# Designing a minibinder against Mini-ribonuclease 3

Target, Mini-ribonuclease 3 from Bacillota: MNPAQANVTALAFLGDAVYELYIRSMVYGGLSNGGKADLMHKKAIKYVRAESQARAIKQMMNGFLTEEELGLVKRARNHKTPNRSRSAGAVEYRLATAFEALVGFLHASGDDERVRAIMSKAVEIIKEE

Starting binder, 86 residues: SNAAEAFVFLQLLRILGSDPGTADKYLGDDGEEKYREFRDFFERLMRESPEFRREREEILRIIEKFEKVNPARAAELRRIVEAAPQ

Predicted structure:
């Protein structure tokens, strides 16, 4: 099964879930397993909002990504989807979708080390906000 | 392409079934647009992908876990499975 053949929307769905789980584990790590405590939700929003994902992937496109990863991100950025978010704008929405598609692709490929490197780098970039 | 998409989407379902907090993002009350996109993709795969339909038993077990998150949306997804080709 070659995940590169999957539709960008499917990859982004998967990547969104993978990244959400990673962020929740980071924010809730070592604390209660209380779900959506208001404080933990607020901490997680910073990392999962489209503006932050878009800035992270835009920076990573400048030398952090492999040729294959960059190719995927560019294809996903150009994928036509409805954009309903006013806070993200159309360009930010497409970049955020491309970030999620990259995460989904690496997860589906079984490249656990690389998907964690991508998500860890994104967190590093977003912390500097 | 249907086979790759079925594989990818099944991975998504497994994550959502294992983590109610993440499942809430797609199935919870605040995610109407995201749920609709998810549901439409799910329905297309059930209708068009023998590879996805082969996993019917696992998919139904995962949908049962969604009942705690949003019973109405879990019921909608179950109806989609039941309406799909064998």
């Amino acid at each position: 099964m070659n995940p590169a053949q999957a539709n960008v929307t499917a990859l982004a769905f998967l990547g969104d879930a993978v990244y959400e789980l990673y962020i929740r584990s980071m924010v809730y790590g070592g604390l209660s397993n209380g779900g959506k405590a208001d404080l933990m939700h607020k901490k997680a929003i910073k990392y999962v909002r489209a503006e932050s994902q878009a800035r992270a992937i835009k920076q990573m496109m400048n030398g952090f990504l492999t040729e294959e990863e960059l190719g995927l991100v560019k294809r996903a950025r150009n994928h036509k989807t409805p954009n309903r978010s006013r806070s993200a704008g159309a360009v930010e929405y497409r970049l955020a979708t491309a970030f999620e598609a990259l995460v989904g692709f690496l997860h589906a490929s079984g490249d656990d080390e690389r998907v964690r490197a991508i998500m860890s780098k994104a967190v590093e970039i977003i912390k500097e906000e | 392409s249907n086979a790759a998409e079925a594989f990818v989407f099944l991975q998504l379902l497994r994550i959502l079934g294992s983590d109610p907090g993440t499942a809430d993002k797609y199935l919870g009350d605040d995610g109407e647009e995201k749920y609709r996109e998810f549901r439409d993709f799910f329905e297309r795969l059930m209708r068009e992908s023998p590879e996805f339909r082969r996993e019917r038993e696992e998919i139904l077990r995962i949908i049962e876990k969604f009942e705690k998150v949003n019973p109405a949306r879990a019921a909608e997804l179950r109806r989609i499975v039941e309406a799909a080709p064998q």

The site is largely helical. Target residues Ala10, Leu11, Phe13, Leu14, Ala17 and Leu21 form a nonpolar strip, bordered by the N-terminal segment and by charged Asp16, Glu20 and Arg24. Binder helix 1 runs along the strip, helix 2 meets the charged edge, and helix 3 approaches target Thr9 and Phe13.

All structures and outcomes here are computed predictions, not measurements. Each variant is compared with the parent sequence, meaning the best design so far.

## V8A+L16Q

With V8A+L16Q, binding is expected to fall far below that of the parent sequence. In helix 1, Val8 nestles among target Ala6, Ala10, Leu11 and Leu14, while binder Leu16 only grazes target Ala17. Alanine may underfill that hollow, and glutamine may disturb the binder's own packing. The variant has no reliable modelled placement, so both explanations remain guesses.

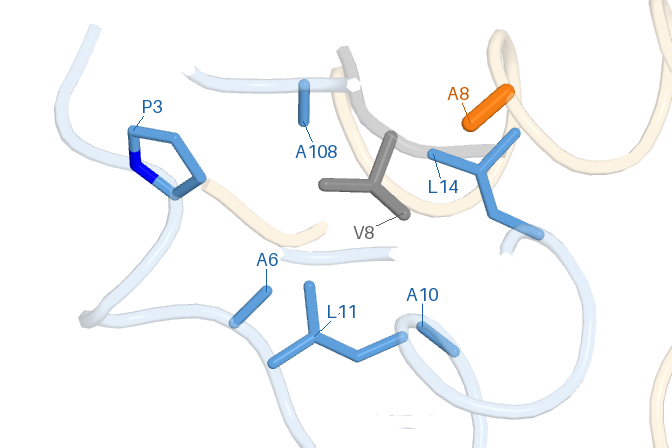
V8A laid onto the parent's pose, with the old side chain gray, the new one orange, and target residues including Ala6, Ala10, Leu11 and Leu14 blue. Only one of the repeated predictions is pictured each time, with dashes for its possible hydrogen bonds; only those that persist from model to model count as bonds in the text.

## G21E+K25L

This variant should bind about as well as the parent sequence. In helix 2, Glu21 gains a salt bridge to target Arg24. Leu25 still touches target Glu20 but gives up lysine's salt bridges to Asp16 and Glu20. Gain and loss may cancel.

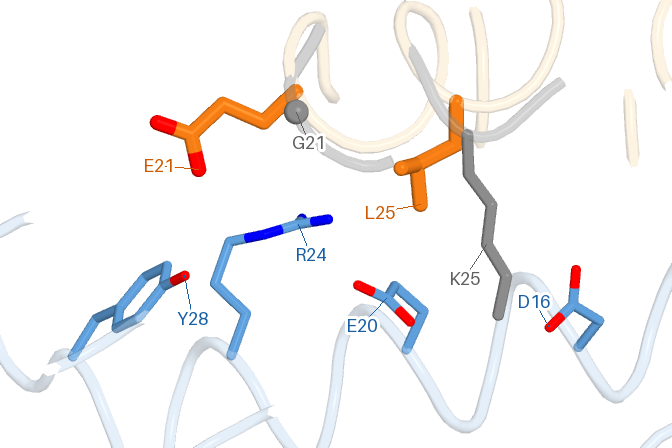
G21E and K25L beside target Asp16, Glu20 and Arg24.

## F7Y+D19A

The prediction for F7Y+D19A is essentially no change. Tyr7 in helix 1 keeps phenylalanine's contacts and adds a hydrogen bond to the backbone of target Ala108. In the following loop, Ala19 still meets target Leu21 but cannot pair with Arg24 as aspartate does, possibly offsetting the new bond.

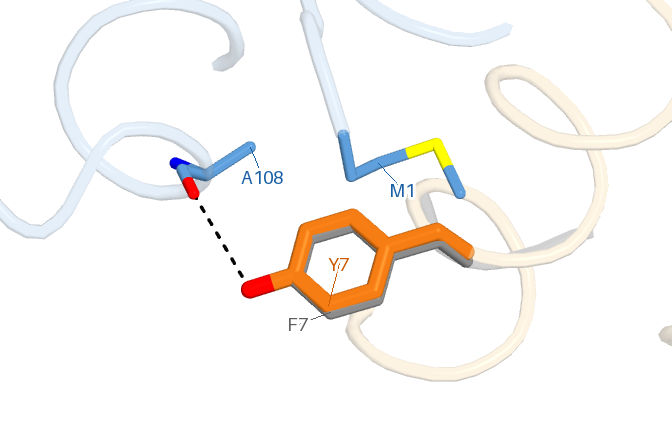
F7Y with target Met1 and Ala108.

## S1D+D19L

S1D+D19L yields a predicted looser binder. Binder residue 1 only brushes target Gln5 in either form. Leu19 retains contact with target Leu21 but loses the Arg24 salt bridge. Since Ala19 also lacks that bridge, a wider disturbance may matter: here binder Thr22 also comes away from target Ala17 and Glu20.

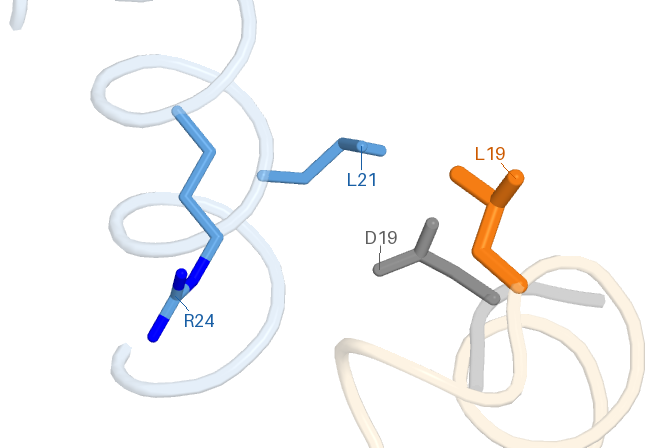
D19L near target Leu21 and Arg24.

## I15M+D24T

Modelling suggests that I15M+D24T hinders recognition of the target. Met15 in helix 1 keeps isoleucine's contacts with target Ala17 and Val18 and reaches Leu21, which binder Asp19 no longer touches. In helix 2, Thr24 forfeits aspartate's salt bridge to target Lys36. These losses may outweigh the gains, which include a hydrogen bond from binder Thr22 to target Arg24.

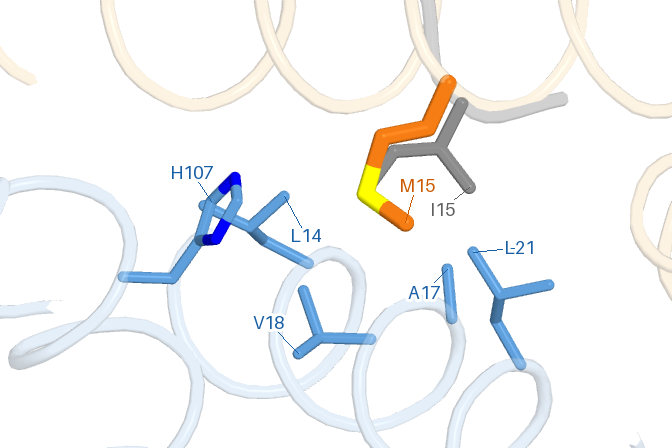
I15M among target Ala17, Val18 and Leu21.

## Y26F+E37R

In the prediction, Y26F+E37R makes the binder stickier toward the target. Tyr26 in helix 2 hydrogen-bonds to target Asp16 and the Phe13 backbone; Phe26 loses these bonds but extends its packing from Phe13 to Asp16 and Ala17. In helix 3, residue 37 lies against target Phe13 before and after.

A plain ring may suit this partly nonpolar surface because it has no hydroxyl to strip of water. Arginine may also complement the nearby acidic edge. Neither effect is isolated, and both mutations enter the parent sequence.

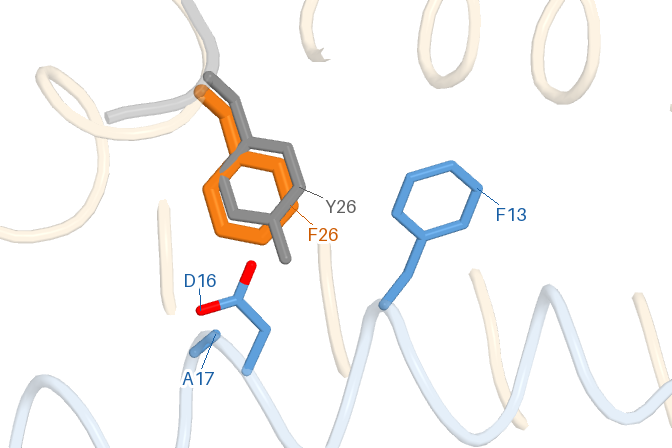
Y26F against target Phe13, Asp16 and Ala17.

## K34E+R37Q

With K34E+R37Q, binding is expected to stay level with the new parent sequence. In helix 3, Glu34 replaces a salt bridge to target Asp16 with a close approach of like charges, while Gln37 keeps the contact with target Phe13. The contacts do not explain why this repulsion is tolerated.

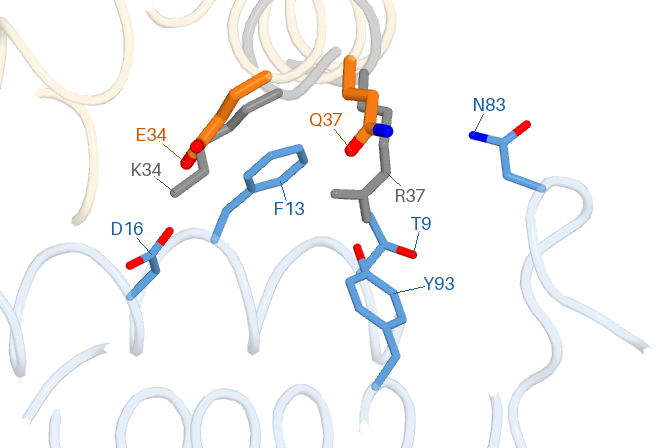
K34E and R37Q near target Thr9, Phe13 and Asp16.

## S1Q+K34E

S1Q+K34E should hold the target about as tightly as the parent sequence. Gln1 loses the backbone hydrogen bond that Ser1 now makes with target Gln5, and binder Glu34 again faces target Asp16. The Lys34 salt bridge thus seems dispensable, perhaps because water screens these charges.

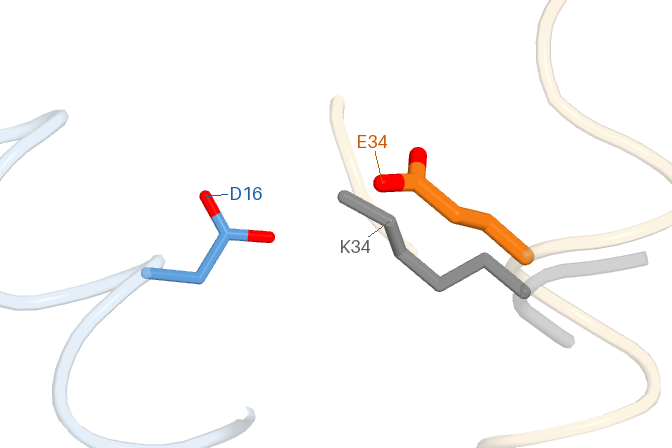
K34E beside target Asp16.

## A3L+F7A

For A3L+F7A, the computed result is a tie with the parent sequence. In helix 1, Leu3 loses alanine's contact with target Met1, whereas Ala7 still touches Met1 without a ring. Binder Gln11 gains target Ala108, and binder Val8 loses target Ala6. Bulk at position 7 appears unnecessary.

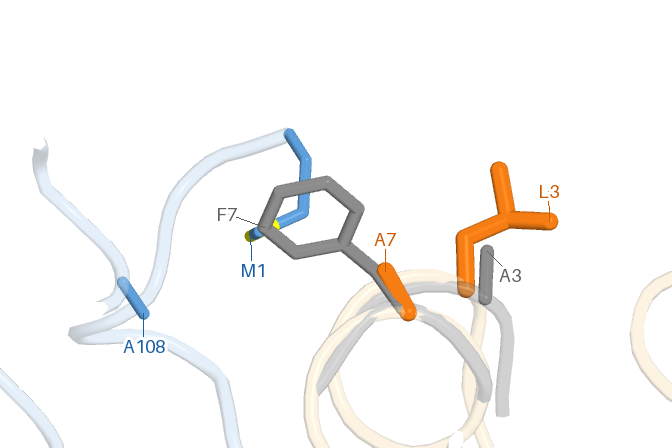
A3L and F7A with target Met1 and Ala108.

## I15H+F41H

I15H+F41H gives a much looser binder in the model. Ile15 only skims the nonpolar strip in this parent; His15 presses against target Ala17, Val18 and Leu21 and hydrogen-bonds to the Ala17 backbone. In helix 3, His41 keeps target Thr9 and Phe13 but loses phenylalanine's contacts with Asn7 and Ala10. Binder Phe9 and Asp19 lose packing too.

Burying polar rings against nonpolar surface plausibly costs more than the new contacts repay, although either mutation could dominate.

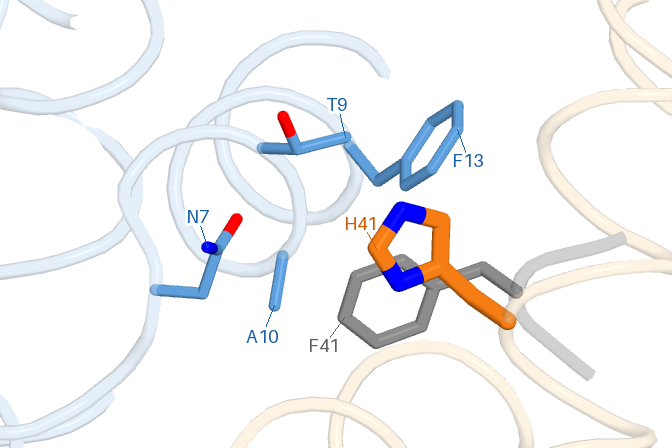
F41H among target Asn7, Thr9, Ala10 and Phe13.

## L12W+T22V

The model suggests that L12W+T22V severely hinders recognition. In helix 1, Trp12 keeps leucine's contacts with target Phe13 and Leu14 and adds a hydrogen bond to the Phe13 backbone. In helix 2, Val22 adds target Leu21 to threonine's contacts. These gains do not explain the decline, though tryptophan may be too bulky for the middle of the interface.

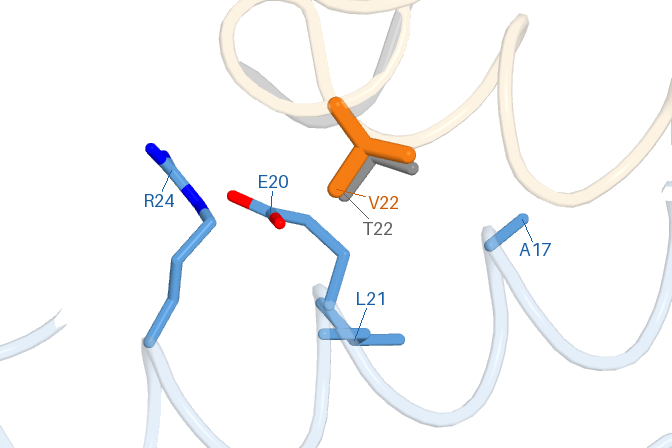
T22V near target Ala17, Glu20 and Leu21.

## Q11M+D19E

Q11M+D19E leaves the binder's predicted grip about the same. Met11 in helix 1 keeps glutamine's contact with target Leu14 and reaches Ala108. Glu19 stays on target Leu21 but loses the Arg24 salt bridge: preserving a charge does not guarantee the geometry for pairing.

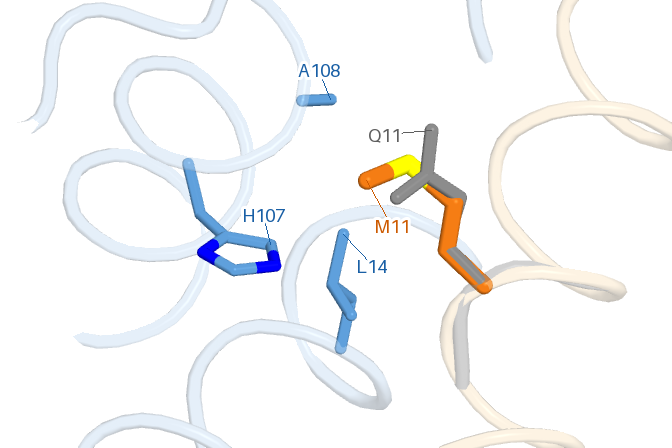
Q11M with target Leu14, His107 and Ala108.

## E5D+T22V

With E5D+T22V, binding is expected to increase over the parent sequence. The shorter Asp5 in helix 1 keeps the hydrogen bond to the backbone of target Asn7 while shedding packing against Ala6 and Asn7. Val22 swaps threonine's hydroxyl for a methyl, retaining target Ala17 and Glu20 and adding nonpolar Leu21. Binder Gln11 also gains target Ala108.

Both mutations are carried forward, and their contributions cannot be separated. Because valine is compatible with improvement here, Trp12 becomes the likelier cause of the decline with L12W+T22V.

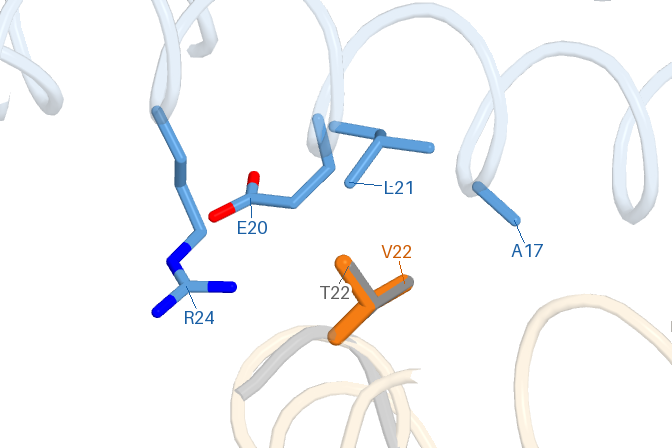
T22V beside target Ala17, Glu20, Leu21 and Arg24.

## N2L+R61E

This variant should bind as well as the updated parent sequence. Position 2 in helix 1 and position 61 in helix 4 make no lasting target contact before or after, which fits the outcome. Binder Asp5 picks up packing against target Asn7 without evident benefit.

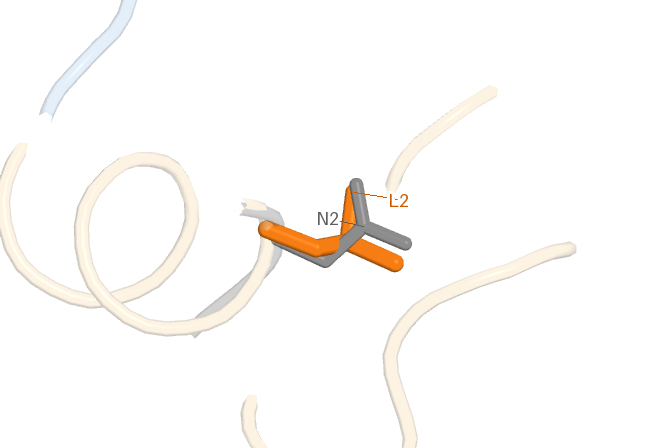
N2L, with no target residue close enough to draw.

## F7H+F9T

The predicted outcome for F7H+F9T is no real change. In helix 1, His7 keeps target Met1 but loses Ala108, and Thr9 gives up target Phe13 and merely grazes Ala10. Both original rings appear secondary to the interface.

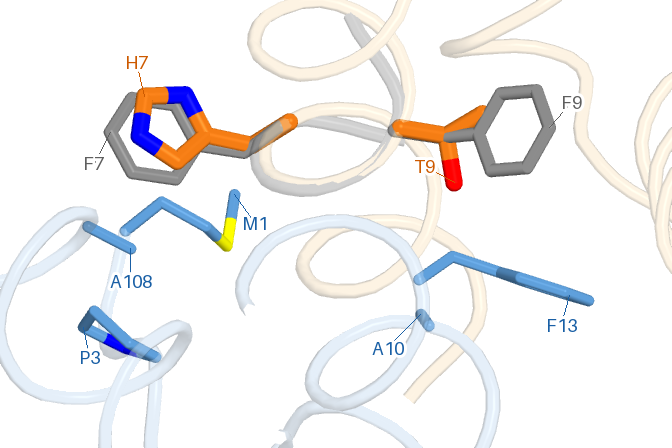
F7H and F9T with target Met1, Ala10, Phe13 and Ala108.

## G21A+F26L

G21A+F26L yields a binder modelled as equivalent to the parent sequence. Ala21 gains packing against target Arg24, although binder Asp19 loses its salt bridge there. Leu26 gives up target Asp16 and Ala17 and hardly reaches Phe13, which binder Lys34 now contacts. The new packing may compensate, or the ring at position 26 may matter less than its contacts suggest.

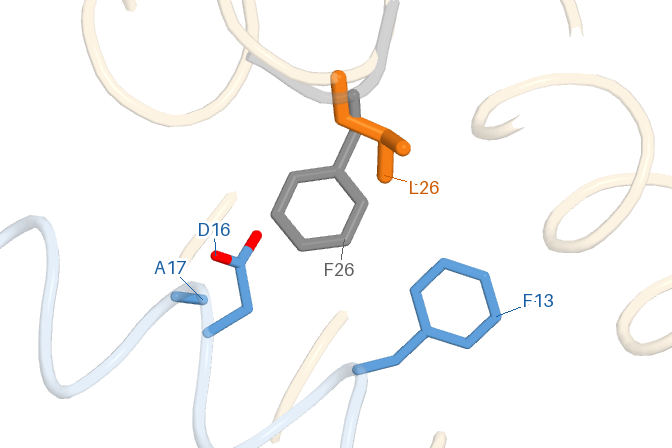
F26L near target Phe13, Asp16 and Ala17.

## The resulting design: E5D+T22V+Y26F+E37R

The best design carries E5D+T22V+Y26F+E37R and is predicted to bind far better than the starting binder.

Final sequence: SNAADAFVFLQLLRILGSDPGVADKFLGDDGEEKYRRFRDFFERLMRESPEFRREREEILRIIEKFEKVNPARAAELRRIVEAAPQ

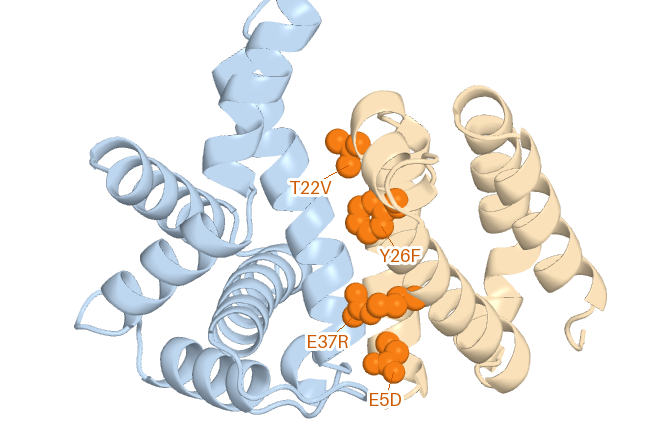
The final complex, with the target pale blue, the binder pale orange, and side chains changed from the start as orange spheres.

## What this target wants from a binder

The predictions favor well-fitted nonpolar side chains along the target strip from Ala10 to Leu21. On the binder, that means aliphatic Val8, Leu12, Ile15 and Val22, aromatic Phe41, and phenylalanine or leucine at position 26. At the rim, Asp5 suffices to hydrogen-bond to the target backbone, and position 37 accepts arginine or glutamine. These preferences are inferred from paired mutations.

Binder positions 7 and 9 appear permissive, and the salt bridges from positions 19, 25 and 34 can each be lost in variants of similar predicted affinity. Asp24 is safer retained, since its replacement accompanies a decline.

The predictions argue most strongly against variants that shrink Val8 while making Leu16 polar, put histidines at positions 15 and 41, or enlarge Leu12 to tryptophan. On this strip, they favor matching size and polarity over simply adding contacts or hydrogen bonds.